User: The target is bacterial 4-hydroxybenzoyl-CoA thioesterase.

Target sequence: MLHEFHTQRRIEFADTDLAGIVHFARFFIFMETAEHEFLRSLGASVDMTIDGKKIGWPRLAASCEYLSPAKFENILDIHLTVARKGTKSMTYKFEFKRGESIIARGQVSSACCVIESGNKLKAIPIPDFIAEKIQEAPASEDRR

Starting binder sequence: GDDERRGVTVTFERLPGGSVKVDYDFNVEDWAELQKAKSAALRFSHAGLDEFLRNPPFRFTLDIDLN

The two are predicted to dock like this:
Amino acid sequence: MLHEFHTQRRIEFADTDLAGIVHFARFFIFMETAEHEFLRSLGASVDMTIDGKKIGWPRLAASCEYLSPAKFENILDIHLTVARKGTKSMTYKFEFKRGESIIARGQVSSACCVIESGNKLKAIPIPDFIAEKIQEAPASEDRR
Amino acid sequence: GDDERRGVTVTFERLPGGSVKVDYDFNVEDWAELQKAKSAALRFSHAGLDEFLRNPPFRFTLDIDLN
Repeated sequence: MLHEFHTQRRIEFADTDLAGIVHFARFFIFMETAEHEFLRSLGASVDMTIDGKKIGWPRLAASCEYLSPAKFENILDIHLTVARKGTKSMTYKFEFKRGESIIARGQVSSACCVIESGNKLKAIPIPDFIAEKIQEAPASEDRR
Repeated sequence: GDDERRGVTVTFERLPGGSVKVDYDFNVEDWAELQKAKSAALRFSHAGLDEFLRNPPFRFTLDIDLN
């Protein structure tokens, strides 16, 4: 069972403003992409069909604290931890680093849903195939 | 009204130590609404952040309706 995931992202020109600094809103894309990579590493996807039903992970909430700028060509180390595993939802925390420097910290929550006809969303328990592979990170106020 | 307003609430906050936190809280019922809310959040977050930095309250909130 996994409670964390590590990945990297190179800052591309399209991620930056005219000064070469990452637009702060791009970190939500980085978190979303890291979440997708985590699910992919479990043999799952944010867009999959199980028993003829389309499963999605609509975003409930997201937040990010920006501590230091990142620039074009920087490579950010991204650390995802499973902060909360609910019956029908997940909360992930993210730490973005450049070397030893902490760039940003973020959090996203998503619900596991069936996408019904007309694109309606209905929350369901996380499929066992996925749920059995994930556990919450150990409770700690000051993990490093 | 706890489920009649559909959209996203964006909050900007200055934290002790000088960092800025941005929060999105989504209230949507279908996949198409979610995509519209995400796009609106990104678009208005740039303008909202600029206003927040020019007029420095400790907390500033935008409620973005999908209509």

Reply: All structures and outcomes here are a model's predictions, plausible but not checked by experiment.

User: What does p.Val22Tyr + p.Tyr24Phe + p.Phe26Arg + p.Asp30Ser do to the binder?

Reply: Computed binding goes down sharply, and no reliable pose emerges. In the parent, Val22, Tyr24 and Phe26 pair through their backbones with target Cys64, Ala62 and Leu60. Tyr22 may crowd this strand pairing, though the edits cannot be separated.

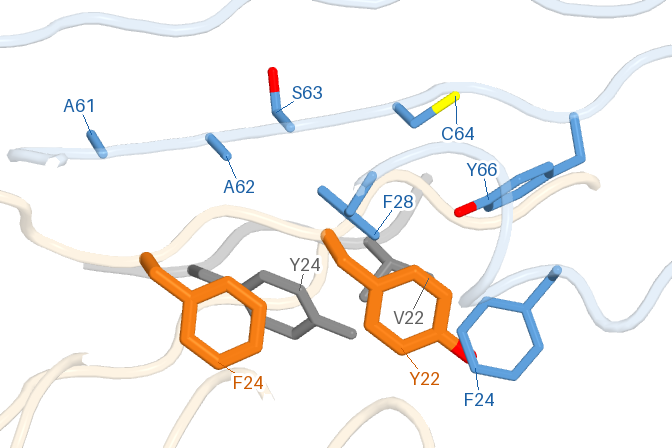
Binder edits p.Val22Tyr + p.Tyr24Phe are overlaid on the parent's pose, with old side chains gray, new ones orange, and target residues, including Phe24, Phe28 and Tyr66, blue. Each close-up shows one of several predicted models, with close polar atoms joined by dashes; only those that persist from model to model count as bonds in the text.

User: What about p.Leu15Ala + p.Ser19Asp + p.Asp30Gly + p.Ser45Asp?

Reply: This design underperforms badly in silico, and its placement is uncertain. The parent's Ser19 hydrogen-bonds to target Glu65, and its Ser45 lies against target Phe24. Aspartates would probably repel the acid and suit the ring poorly.

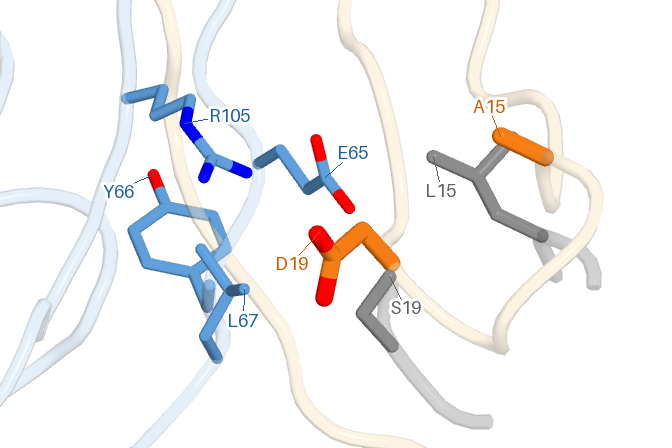
Edits p.Ser19Asp + p.Leu15Ala are overlaid on the parent's pose near target Glu65 and Leu67.

User: And p.Asp23Asn + p.Glu29Met + p.Lys38Pro + p.Leu42Phe?

Reply: These are expected to reduce affinity greatly, leaving no dependable pose. Proline cannot keep binder Lys38's salt bridge to target Glu32, and it may also distort the helix.

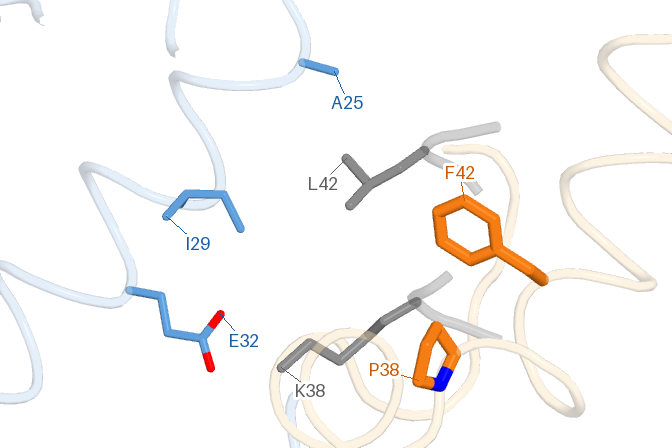
Edits p.Leu42Phe + p.Lys38Pro are overlaid on the parent's pose near target Ala25, Ile29 and Glu32.

User: How does p.Trp31Ala fare?

Reply: It is predicted to impair binding. Binder Trp31 rests on target Pro58 and Ile115 and forms a backbone hydrogen bond with target Asn119. With alanine the pose becomes uncertain, suggesting that the large ring is an anchor.

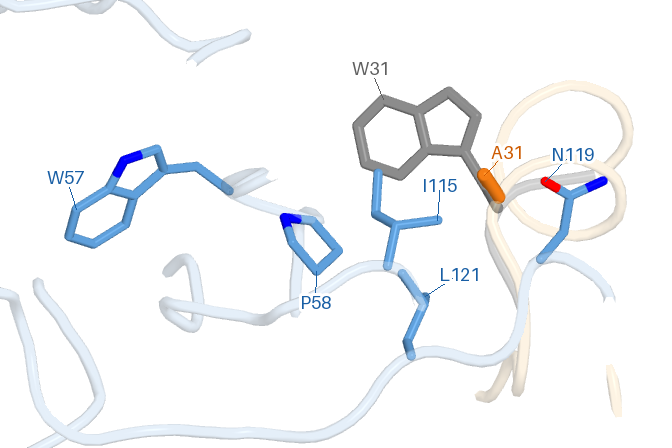
Edit p.Trp31Ala appears with target Pro58, Ile115 and Asn119.

User: What happens with p.Leu15His + p.Phe26Tyr + p.Glu29Asn + p.Leu49Gln?

Reply: Computed binding is about unchanged, so the parent stays. Binder Tyr26 and Asn29 preserve the old contacts. His15 trades packing for a hydrogen bond to target Glu65, Gln49 adds one to target Phe24's backbone, and binder Val20 now touches that phenylalanine. The new bonds may only repay the cost of displacing water.

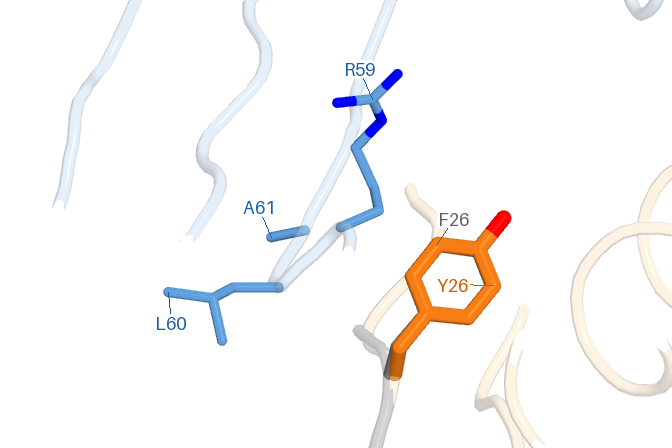
Edit p.Phe26Tyr appears with target Arg59, Leu60 and Ala61.

User: And p.Tyr24Met + p.Phe26Met + p.His46Trp + p.Leu49Ile?

Reply: The modelled interface deteriorates, with no trustworthy pose. The parent's Tyr24 lies against target Phe28, and its Phe26 against target Arg59 and Leu60. Flexible methionines may fit less snugly, or the edits facing target His23 and Phe24 may be responsible.

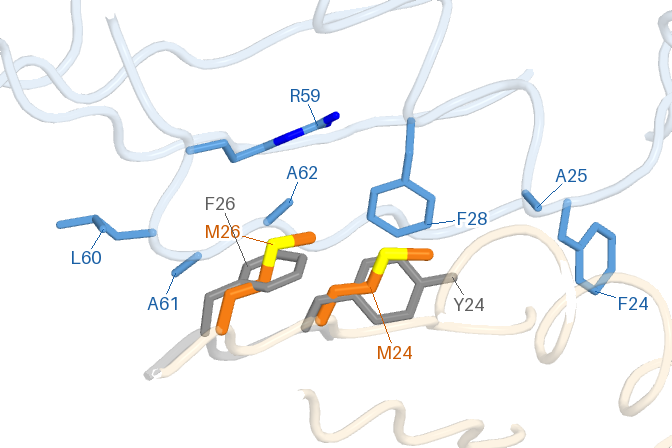
Edits p.Tyr24Met + p.Phe26Met appear with target Phe28, Arg59 and Leu60.

User: What of p.Val20Ala + p.Lys21Glu + p.Tyr24Trp + p.Asp30Asn?

Reply: Computed binding goes down steeply, and the pose is unresolved. Binder Lys21 lies against target Glu65, so glutamate there could be repelled, while tryptophan may be too bulky beside target Phe28.

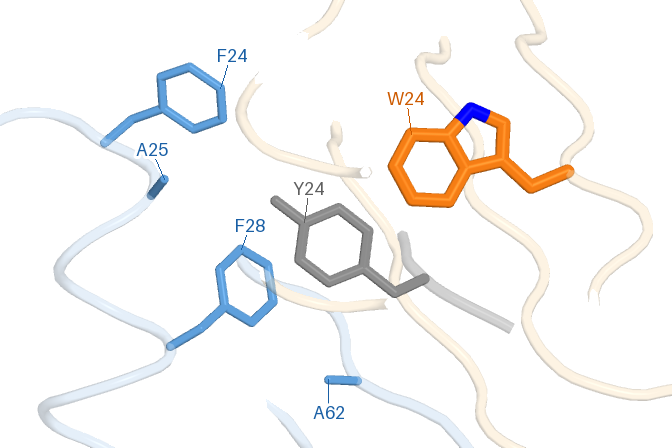
Edit p.Tyr24Trp is overlaid on the parent's pose near target Phe24, Phe28 and Ala62.

User: How about p.Val20Thr + p.Val22Ala + p.Glu29Ser + p.Trp31Tyr?

Reply: The design underperforms in silico and cannot be placed reliably. Shrinking binder Val22 and Trp31 plausibly loosens the hydrophobic packing around target Phe28 and Pro58, respectively.

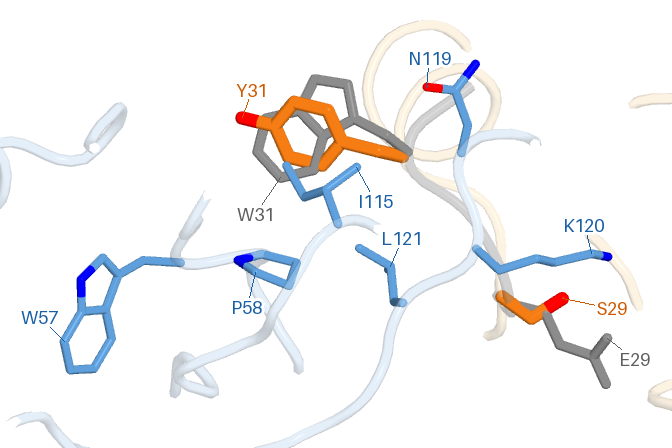
Edits p.Trp31Tyr + p.Glu29Ser appear with target Pro58, Ile115 and Leu121.

User: What does p.Val22Phe do alone?

Reply: It is expected to reduce affinity, and the pose becomes doubtful. Binder Val22 sits among target Phe24, Phe28 and Tyr66, a cluster that seems to lack room for another ring.

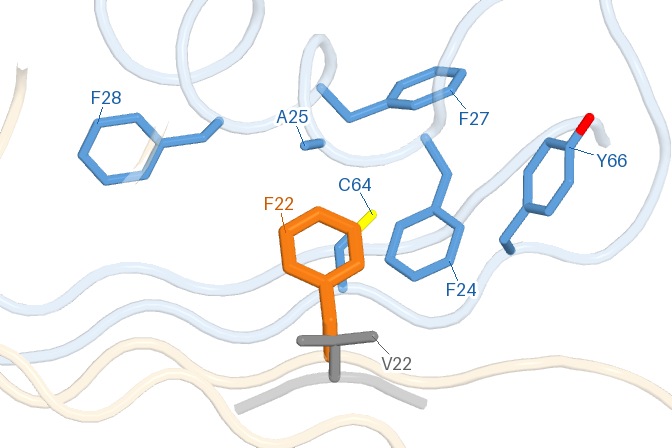
Edit p.Val22Phe appears with target Phe24, Phe28 and Tyr66.

User: And p.Phe12Trp + p.Val22Asp + p.Glu29Gln + p.Leu34Glu?

Reply: The modelled interface deteriorates severely, leaving no credible pose. Charges replace binder Val22, in the aromatic cluster, and Leu34, against target Pro58. Burying either is probably costly.

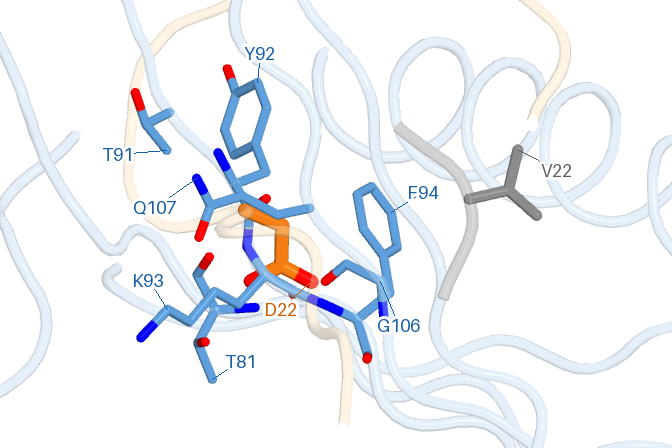
Edit p.Val22Asp is overlaid on the parent's pose, with target Tyr92, Lys93 and Phe94 among the residues drawn.

User: What about p.Glu29Asp + p.Asp30Ile + p.Leu34Ile + p.Leu49Glu?

Reply: This set is predicted to impair binding greatly, with placement unclear. Binder Leu49 covers target Phe24, a poor partner for glutamate. The loop edits might also disturb contacts with target Asn119 and Leu121.

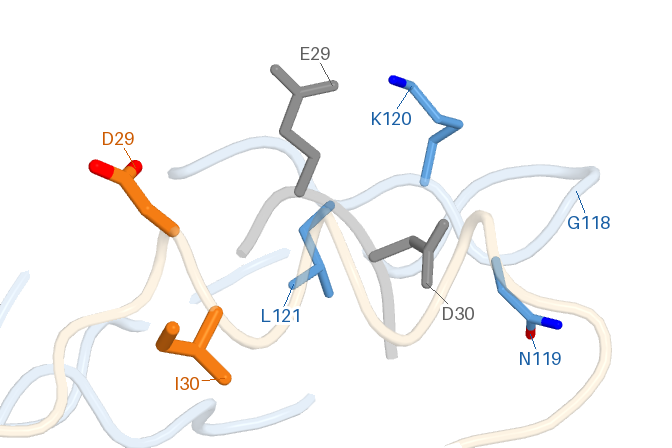
Edits p.Glu29Asp + p.Asp30Ile are overlaid on the parent's pose near target Asn119, Lys120 and Leu121.

User: How does p.Val22Ile + p.Asp23Thr + p.Tyr24Leu + p.Glu29Arg fare?

Reply: It outperforms the parent in silico and replaces it. Binder Ile22 and Leu24 keep the strand pairing and the contact with target Phe28, while binder Leu42 now reaches target Ile29. However, Ile22 loses contact with target Phe24, and Thr23 and Arg29 give up hydrogen bonds to target Ser63 and Leu121. Better aliphatic fit and threonine's preference for strands may outweigh those losses, but no single edit can be credited.

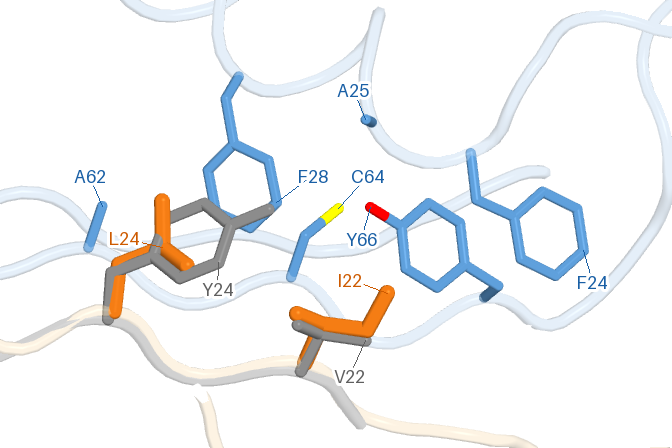
Edits p.Val22Ile + p.Tyr24Leu appear with target Phe24, Phe28 and Tyr66.

User: On this parent, what does p.Leu24Val do?

Reply: Computed binding goes down. Valine still touches target Phe28 and pairs with target Ala62, although binder Trp31 loses a contact with target Gly56. These contacts explain little; perhaps leucine's longer reach fills the space better.

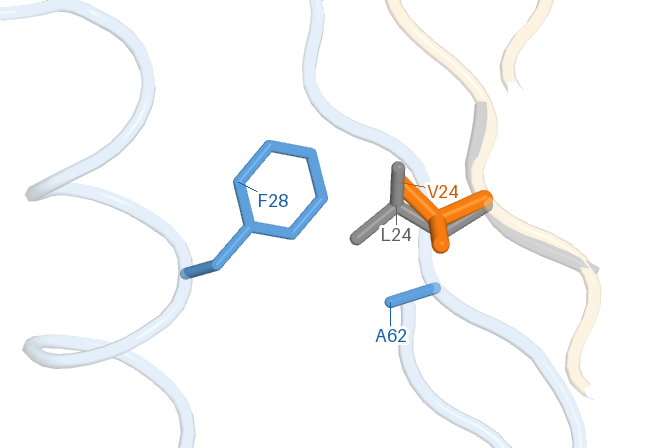
Edit p.Leu24Val appears with target Phe28 and Ala62.

User: And p.Lys38Ile?

Reply: This edit is expected to reduce affinity. Isoleucine only grazes target Glu32, so losing lysine's salt bridge is the likely cause. Binder Trp31 again loses contact with target Gly56.

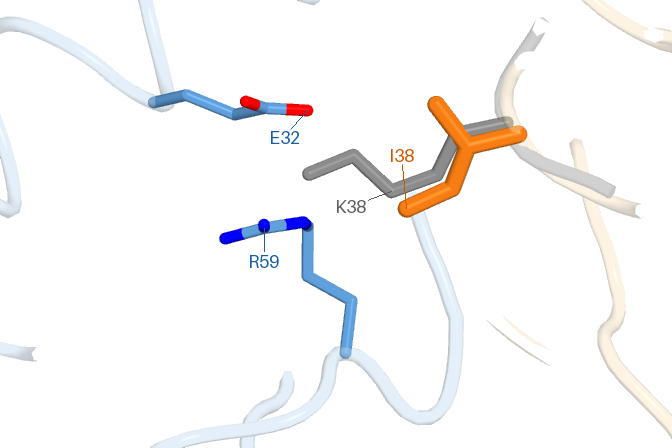
Edit p.Lys38Ile appears with target Glu32 and Arg59.

User: What of p.Leu15Tyr + p.Val20Pro + p.Lys21Met + p.Arg29Gln?

Reply: The design underperforms by a wide margin in silico, without a settled pose. Binder Val20 pairs with target Tyr66's backbone, and proline, which lacks an amide hydrogen, probably disrupts that pairing.

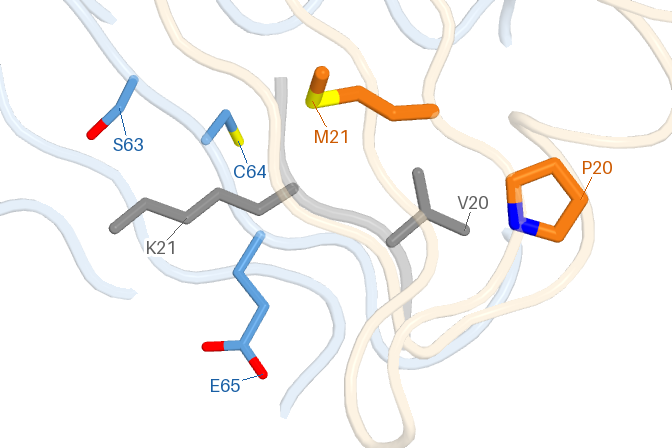
Edits p.Val20Pro + p.Lys21Met are overlaid on the parent's pose near target Ser63, Cys64 and Glu65.

User: How about p.Leu24Ser + p.Lys38Gln + p.Leu42Arg + p.Leu49Phe?

Reply: The modelled interface deteriorates drastically, and no pose is convincing. Serine offers target Phe28 little surface, glutamine cannot form the salt bridge, and arginine brings charge toward target Ala25 and Ile29. Any of these could contribute.

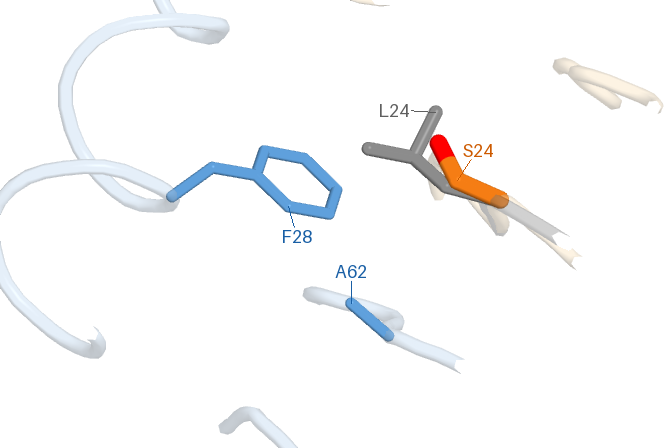
Edit p.Leu24Ser appears with target Phe28 and Ala62.

User: What does p.Asp30Thr do?

Reply: Computed binding goes up, and the edit is carried forward. Threonine keeps aspartate's contact with target Asn119 and adds target Lys120, perhaps through its methyl group. Binder Trp31 loses target Gly56 here too, so that contact seems dispensable.

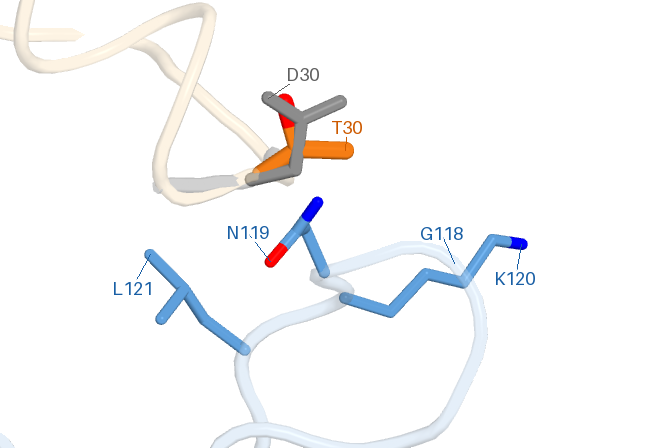
Edit p.Asp30Thr appears with target Asn119 and Lys120.

User: And p.Val20Ile + p.Asp25Leu + p.Ser45Gly + p.Pro57Ala?

Reply: This design is predicted to improve binding and becomes the parent. Binder Leu25 settles against target Ala61, which aspartate only brushes, and Ile20 keeps the backbone bond to target Tyr66. Binder Gly45 largely loses target Phe24, while position 57 has no consistent target contact either way. The added hydrophobic packing may explain the gain, but it is not isolated.

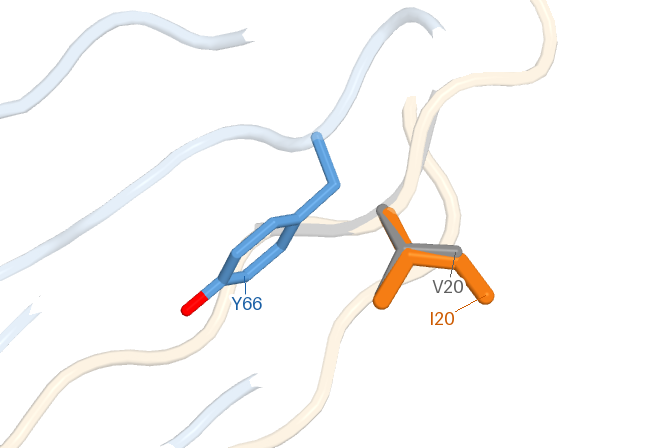
Edit p.Val20Ile appears with target Tyr66.

User: Which design is best overall, and what does this target want?

Reply: The latest parent is best, far outperforming the starting binder in silico with a confidently modelled interface. It carries p.Val20Ile + p.Val22Ile + p.Asp23Thr + p.Tyr24Leu + p.Asp25Leu + p.Glu29Arg + p.Asp30Thr + p.Ser45Gly + p.Pro57Ala.

Its sequence is: GDDERRGVTVTFERLPGGSIKITLLFNVRTWAELQKAKSAALRFGHAGLDEFLRNPAFRFTLDIDLN

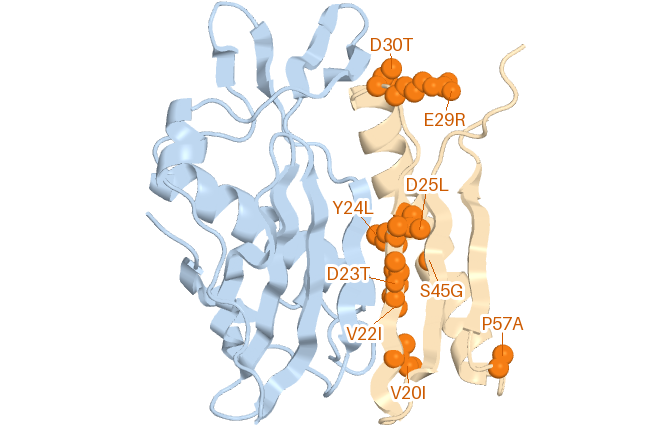
The whole complex shows the target in pale blue and the binder in pale orange, with side chains that differ from the start as orange spheres.

The predictions favor a binder strand whose positions 20, 22, 24 and 26 pair with the backbones of target Tyr66, Cys64, Ala62 and Leu60. Medium aliphatic side chains, such as binder Ile22 and Leu24, suit the aromatic patch around target Phe28. Leucine fits at binder position 25, and phenylalanine or tyrosine at 26.

Beyond the strand, they favor binder Thr30 against target Asn119 and Lys120, Trp31 against target Pro58 and Ile115, and Lys38 opposite target Glu32. Binder leucines 34, 42 and 49 cover target Pro58, Ala25 and Phe24.

Single edits argue against phenylalanine at binder position 22, shortening Leu24, stripping Trp31's ring or removing Lys38's charge. Less directly, combined edits warn against proline in the paired strand or the helix, acids beside target Glu65, and charges on the hydrophobic face.